Designing an antibody Fv against the copper chaperone CopZ

A lysine projecting from a strand of the bacterial copper chaperone CopZ was the most distinctive residue of this site, offering both a positive charge and a long hydrocarbon stem. Every structure and binding outcome described here was computed, not measured.

Target sequence: MEKVKLNVKGMSCQHCVKAVESALEAIDGVSSVKVKLSSGTAVVLYDGAKTNVGALKAAINAQGYQAE

Starting Fv: VH: EVKLQESGPSLVKPSQTLSLTCSVTGDPNGFFRRSWIRQFPGNRLEYMGFVNVNGSTHYNPSLKSRISITRDTSKNQYYLDLNSVTTEDTAVYYCANHNTAYWGQGTTVTVSS VL: DIELTQSPATLSVTPGNSVSISCRASQSVPAIDDYDLLFWYQQKSHESPRLLIKYTDELDSGIPSRFSGSGSGTDFTLSINSVETEDLAVYFCQQKNGFIRTFGGGTKLEIK

Numbering runs sequentially along each chain, not by an antibody scheme. That lysine, target Lys34, initially lay against light-chain Tyr35 and Tyr55 and formed a salt bridge with light-chain Glu58. Nearby, light-chain Ile32 covered a strand surface including target Val43 and Leu45, while heavy-chain Arg33 hydrogen-bonded to the backbone of target Glu25 in a helix.

Round 1. Judged against the starting design, heavy-chain Arg33Gly and Val53Ala with light-chain Tyr35Asp improved predicted binding. In CDR-L1, Asp35 replaced aromatic packing with a salt bridge to target Lys34, while light-chain Glu58 lost its own. The smaller Ala53 in CDR-H2 made a backbone-to-backbone hydrogen bond with target Ala26, and heavy-chain Phe31 gained packing nearby. A closer approach to the helix may have offset the hydrogen bonds lost from heavy-chain Arg33 and light-chain Lys96. All three edits were carried forward.

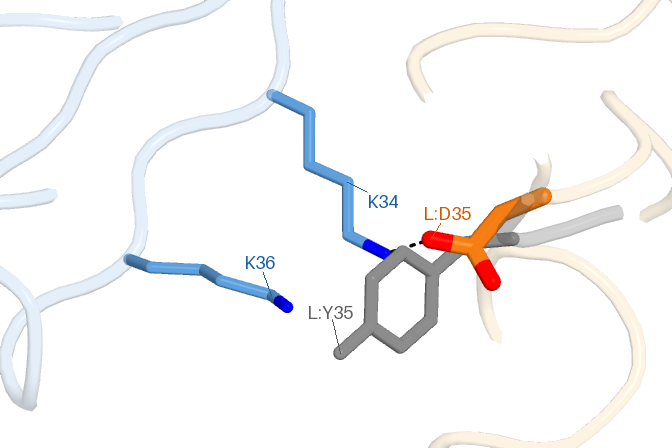
Light-chain Tyr35Asp beside target Lys34 and Lys36, with the old side chain gray, the new one orange and target residues blue. Only one of the repeated predictions is pictured each time, with dashes for its possible hydrogen bonds; only those that persist from model to model count as bonds in the text.

Round 2. What heavy-chain Phe32Gln, Gly33Arg, Asn52Ile and His98Gly did to modelled binding, relative to the running best, was improve it. The restored Arg33 in CDR-H1 hydrogen-bonded to the backbone of target Glu25 and Val30, a natural role for a long side chain rich in donors. Ile52 still lay against target Asp28 but gave up its hydrogen bond, and contact faded between Gln32 and target Ser22, and between Gly98 and target Glu25. No edit could be credited alone, and all four were kept.

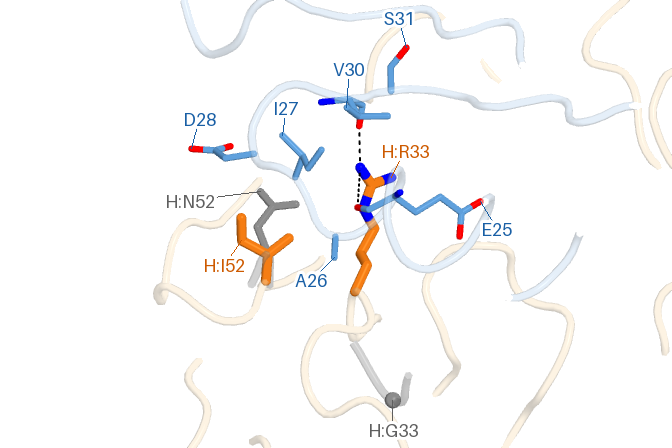
Heavy-chain Asn52Ile and Gly33Arg, with target residues including Glu25, Asp28 and Val30.

Round 3. With heavy-chain Ile52Leu and light-chain Asp33Val and Phe99His installed, the Fv was predicted to be a far inferior binder. Leu52 preserved contact with target Asp28, but neutral Val33 lost the salt bridges to target Lys5 and Lys36. In CDR-L3, Phe99 had covered target Met1, Gly29, Val30 and Ser31, whereas the smaller, more polar histidine covered only Gly29. Either loss could have mattered, and the edits were dropped.

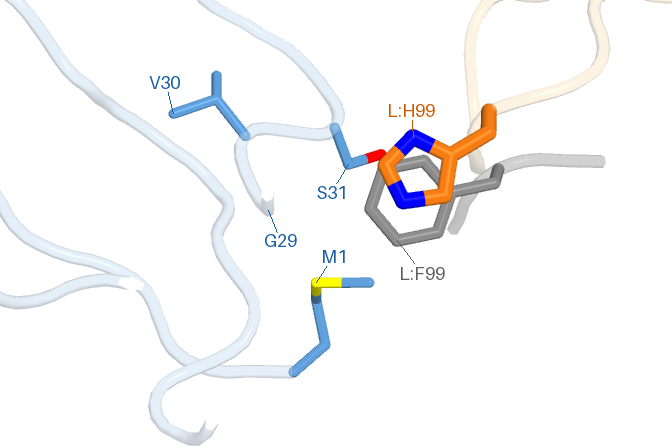
Light-chain Phe99His, with target Met1, Gly29, Val30 and Ser31.

Round 4. Heavy-chain Phe31Pro with light-chain Asp33Phe, Tyr55Ser and Phe99Leu seemed to diminish computed affinity greatly. The Fv could not be placed reliably on the target, so its new contacts were unknown. The discarded set had removed the charge paired with target Lys5 and Lys36 and the rings lying on target Lys34 and the Gly29 loop, perhaps too many supports at once.

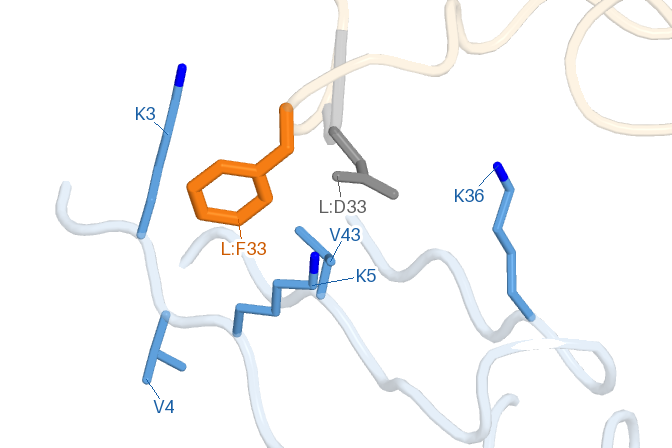
Light-chain Asp33Phe, with target residues including Lys5, Lys36 and Val43.

Round 5. Following heavy-chain Ser56Arg and light-chain Asp35Tyr and Gly98Arg, the Fv was expected to bind less tightly. Arg56 exchanged a hydrogen bond for a salt bridge with target Asp28, and Arg98 reached target Met1 and Ser31. However, Tyr35 gave up the salt bridge to target Lys34, and light-chain Phe99 and Arg101 lost contact with target Val30 and Ser31, respectively. A new charge pair thus did not guarantee a gain, and the running best stood.

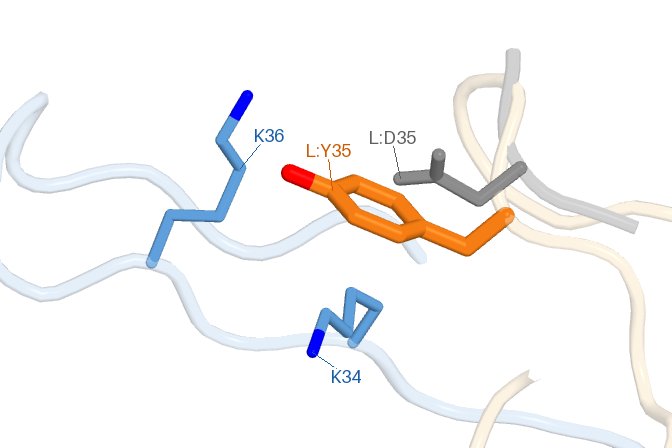
Light-chain Asp35Tyr, with target Lys34 and Lys36.

Round 6. Judged against the running best, heavy-chain Gln32Ser with light-chain Ile32Gln and Leu37His sharply diminished predicted binding. Light-chain Ile32 had spanned target Ser32, Val33, Lys34, Val43 and Leu45; glutamine kept only the Val43 packing and a hydrogen bond to Ser32. His37 merely grazed the strand. Polar replacements probably suited this partly hydrophobic surface poorly, despite a new hydrogen bond from heavy-chain Ser32 to target Ala26. None was kept.

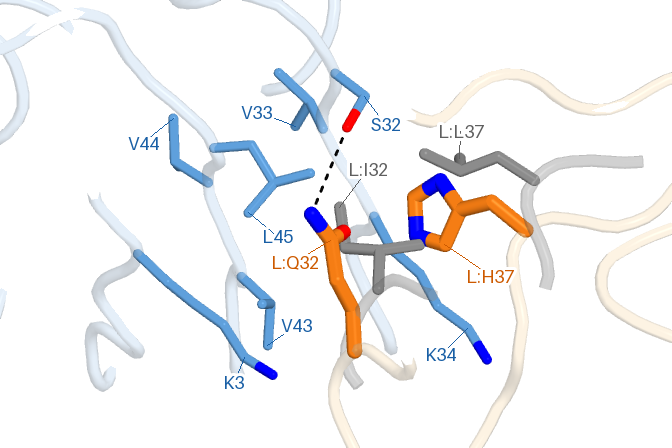
Light-chain Ile32Gln and Leu37His, with target residues including Ser32, Val43 and Leu45.

Round 7. The effect of light-chain Asp35Tyr alone on modelled binding was to reduce it. Tyrosine rested on target Lys34 and hydrogen-bonded to target Lys36, but the salt bridge to Lys34 was gone. In these particular surroundings, charge pairing appeared to be worth more than the ring, and aspartate stayed.

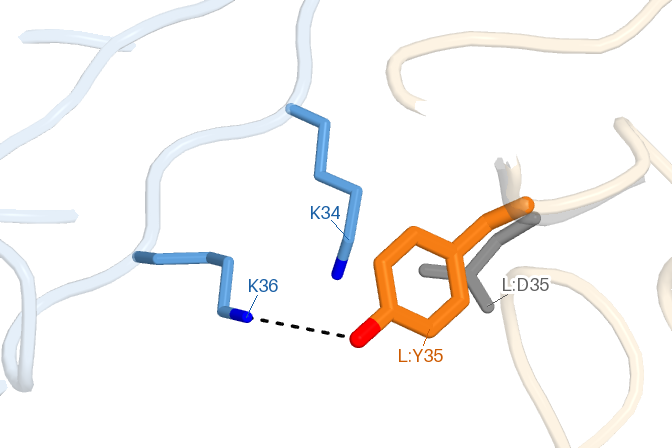
Light-chain Asp35Tyr beside target Lys34 and Lys36.

Round 8. With heavy-chain Asn99Ser and light-chain Ile32Leu and Tyr55Asn installed, the Fv was a far inferior binder in the predictions. Leu32 gained target Lys3 and a backbone hydrogen bond to Lys34 but left Leu45, while Asn55 lost tyrosine's hydrogen bond to the target Val33 backbone. Light-chain Asp33 also lost its salt bridge to target Lys36. CDR-L1 may have sat less well, outweighing a new hydrogen bond from Ser99 to target Glu25. The edits were discarded.

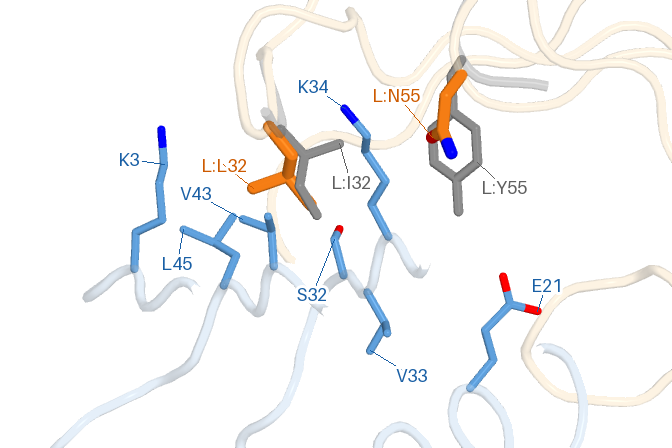
Light-chain Ile32Leu and Tyr55Asn, with target residues including Lys3, Val33, Lys34 and Leu45.

Round 9. Heavy-chain Arg33Asn and Tyr102Glu with light-chain Asp35Arg and Arg101Lys seemed to diminish computed affinity. The shorter Asn33 reached the target backbone at Glu25 but no longer at Val30, Lys101 lost the hydrogen bond to target Ser31, and Glu102 made no lasting contact. Arg35 put a positive charge beside target Lys34, plausibly turning attraction into repulsion. The running best was unchanged.

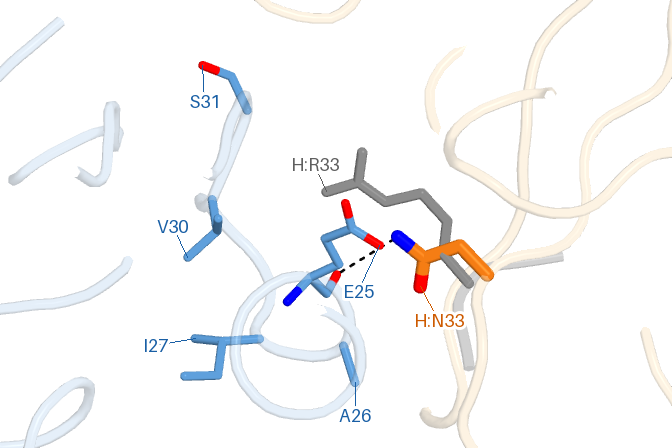
Heavy-chain Arg33Asn, with target residues including Glu25, Ile27 and Val30.

Round 10. Following heavy-chain Phe31Asp and Ser56Leu and light-chain Gly98Pro, the Fv was predicted to bind less tightly. Asp31 only brushed the target helix, and Leu56 could not keep serine's hydrogen bond to target Asp28. Pro98 gained contact with target Met1 and Ser31, and light-chain Lys96 gained hydrogen bonds, but light-chain Tyr55 and Arg101 lost theirs to the target backbone. These mixed changes singled out no cause, and the set was dropped.

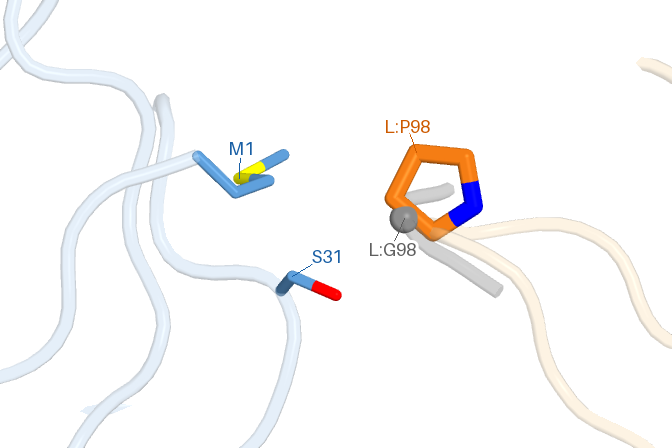
Light-chain Gly98Pro, with target Met1 and Ser31.

Round 11. Judged against the running best, light-chain Tyr55Leu diminished predicted binding. This CDR-L2 residue still lay against target Lys34, but leucine had no hydroxyl to hydrogen-bond with the backbone of target Val33. That bond probably mattered in this background, and tyrosine was retained.

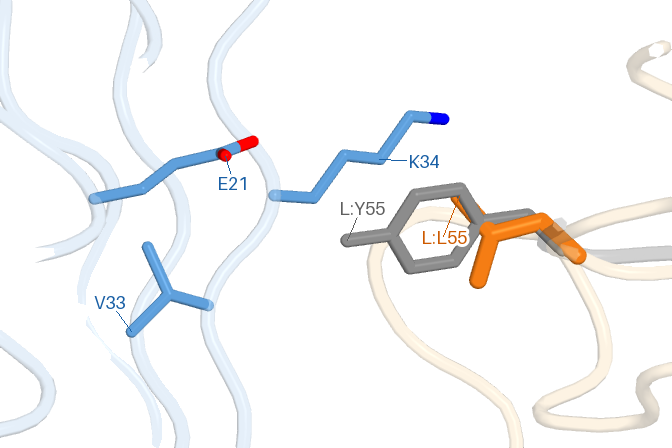
Light-chain Tyr55Leu, with target Glu21, Val33 and Lys34.

Round 12. What heavy-chain Arg34Trp did to modelled binding was improve it. Neither side chain made lasting contact with the target, yet neighbouring heavy-chain Gln32 and Arg33 settled against target Glu25, and Arg33 added a hydrogen bond to the backbone of target Ile27. The benefit therefore looked indirect, perhaps through the shape of CDR-H1. Trp34 joined the running best.

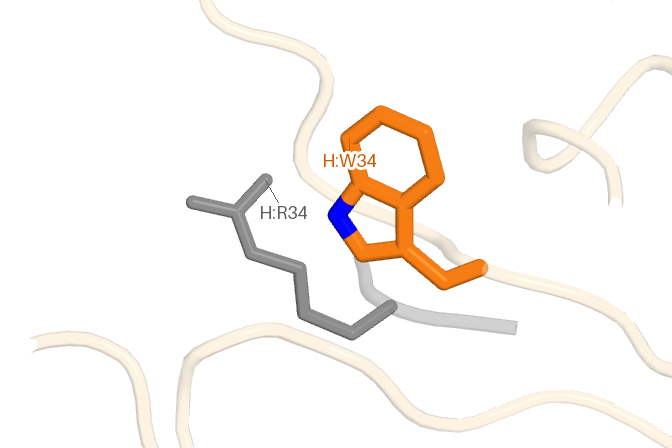
Heavy-chain Arg34Trp, with no target residue near enough to draw.

Round 13. With light-chain Asp35Tyr, Tyr55Leu and Asp57Ser installed, the Fv was predicted to be a superior binder. Tyr35 and Leu55 both lay against target Lys34, giving up the salt bridge to it and the hydrogen bond to target Val33, while position 57 had no stable contact before or after. Elsewhere, heavy-chain Gly30 and light-chain Lys96 gained hydrogen bonds to target Ser22 and Ser31, respectively, and heavy-chain His58 met target Lys50, although light-chain Leu37 and Arg101 lost contacts. Asp35Tyr and Tyr55Leu had each been unfavourable alone, so their pairing, Ser57 or the newly present heavy-chain Trp34 may have changed the balance; the contacts did not settle which. All three edits were carried forward.

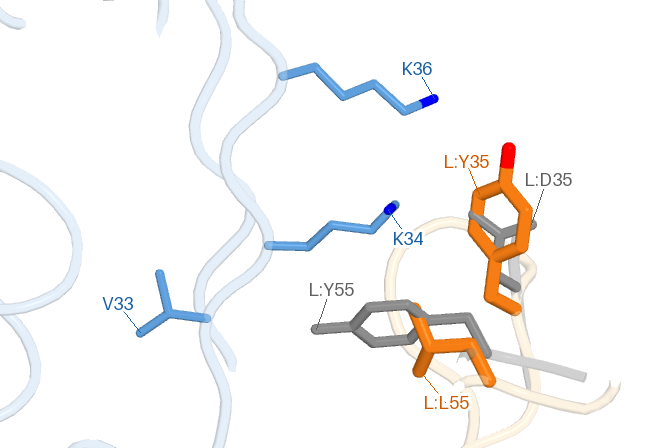
Light-chain Asp35Tyr and Tyr55Leu, with target Val33, Lys34 and Lys36.

Round 14. Light-chain Ala31Met seemed to leave computed affinity about the same. Both residues only skimmed target Leu45, suggesting that extra hydrophobic length found little to cover at this edge of CDR-L1. Alanine stayed.

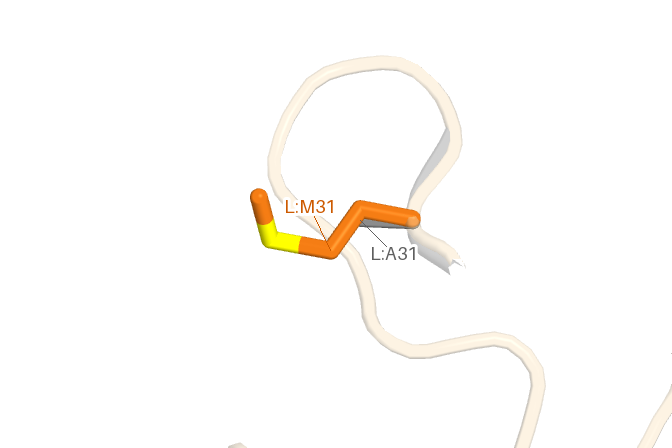
Light-chain Ala31Met, with no target residue near enough to draw.

Round 15. Following heavy-chain Gly30Gln and His58Tyr and light-chain Ile32Trp, the Fv was expected to bind less tightly. Gln30 kept the backbone hydrogen bond to target Ser22, and Tyr58 added hydrogen bonds to target Lys50 and Gly29. Trp32 covered the same residues as isoleucine, but light-chain Asp33 lost its salt bridge to target Lys36 and light-chain Tyr35 left target Lys34. The bulky ring may have displaced its neighbours, though it was not tried alone. The edits were dropped.

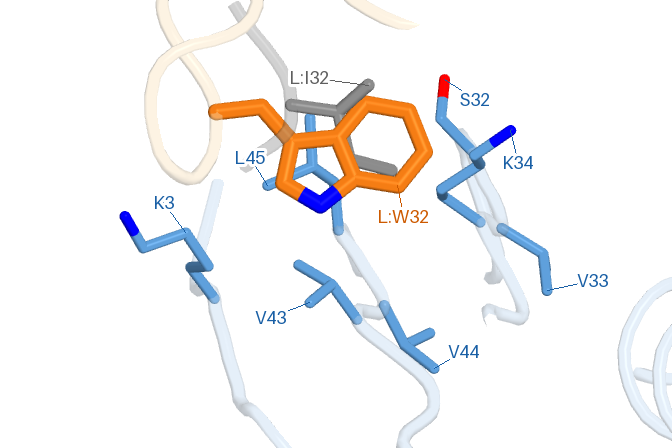
Light-chain Ile32Trp, with target residues including Lys34, Val43 and Leu45.

The best design overall came from round 13 and was predicted to bind far better than the start. It carried heavy-chain Phe32Gln, Arg34Trp, Asn52Ile, Val53Ala and His98Gly, and light-chain Tyr55Leu and Asp57Ser.

Final Fv: VH: EVKLQESGPSLVKPSQTLSLTCSVTGDPNGFQRWSWIRQFPGNRLEYMGFVIANGSTHYNPSLKSRISITRDTSKNQYYLDLNSVTTEDTAVYYCANGNTAYWGQGTTVTVSS VL: DIELTQSPATLSVTPGNSVSISCRASQSVPAIDDYDLLFWYQQKSHESPRLLIKLTSELDSGIPSRFSGSGSGTDFTLSINSVETEDLAVYFCQQKNGFIRTFGGGTKLEIK

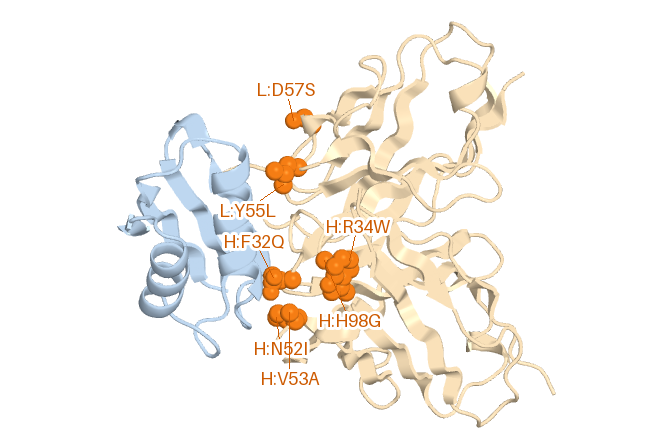
The final complex, with the target pale blue, the binder pale orange and side chains that differ from the start as orange spheres.

On the target's helix and following loop, the predictions favoured a long hydrogen-bond donor, heavy-chain Arg33, for the backbone of target Glu25, Ile27 and Val30, apparently helped by heavy-chain Trp34. Heavy-chain Ile52, Ser56 and His58 surrounded target Asp28 with packing and hydrogen bonding.

On the strands, they favoured a compact hydrophobe, light-chain Ile32, over target Val43 and Leu45, and an acid, light-chain Asp33, between target Lys5 and Lys36. A nonpolar ring, light-chain Phe99, suited target Met1 and the Gly29 loop. Target Lys34 accepted either aspartate with tyrosine or, in the final background, tyrosine with leucine at light-chain positions 35 and 55, so those are best evaluated together.

The predictions argued against a polar, bulkier or differently branched residue at light-chain 32, a neutral one at light-chain 33, a positive one at light-chain 35 and a smaller one at light-chain 99, although each of these warnings came from edits made in combination.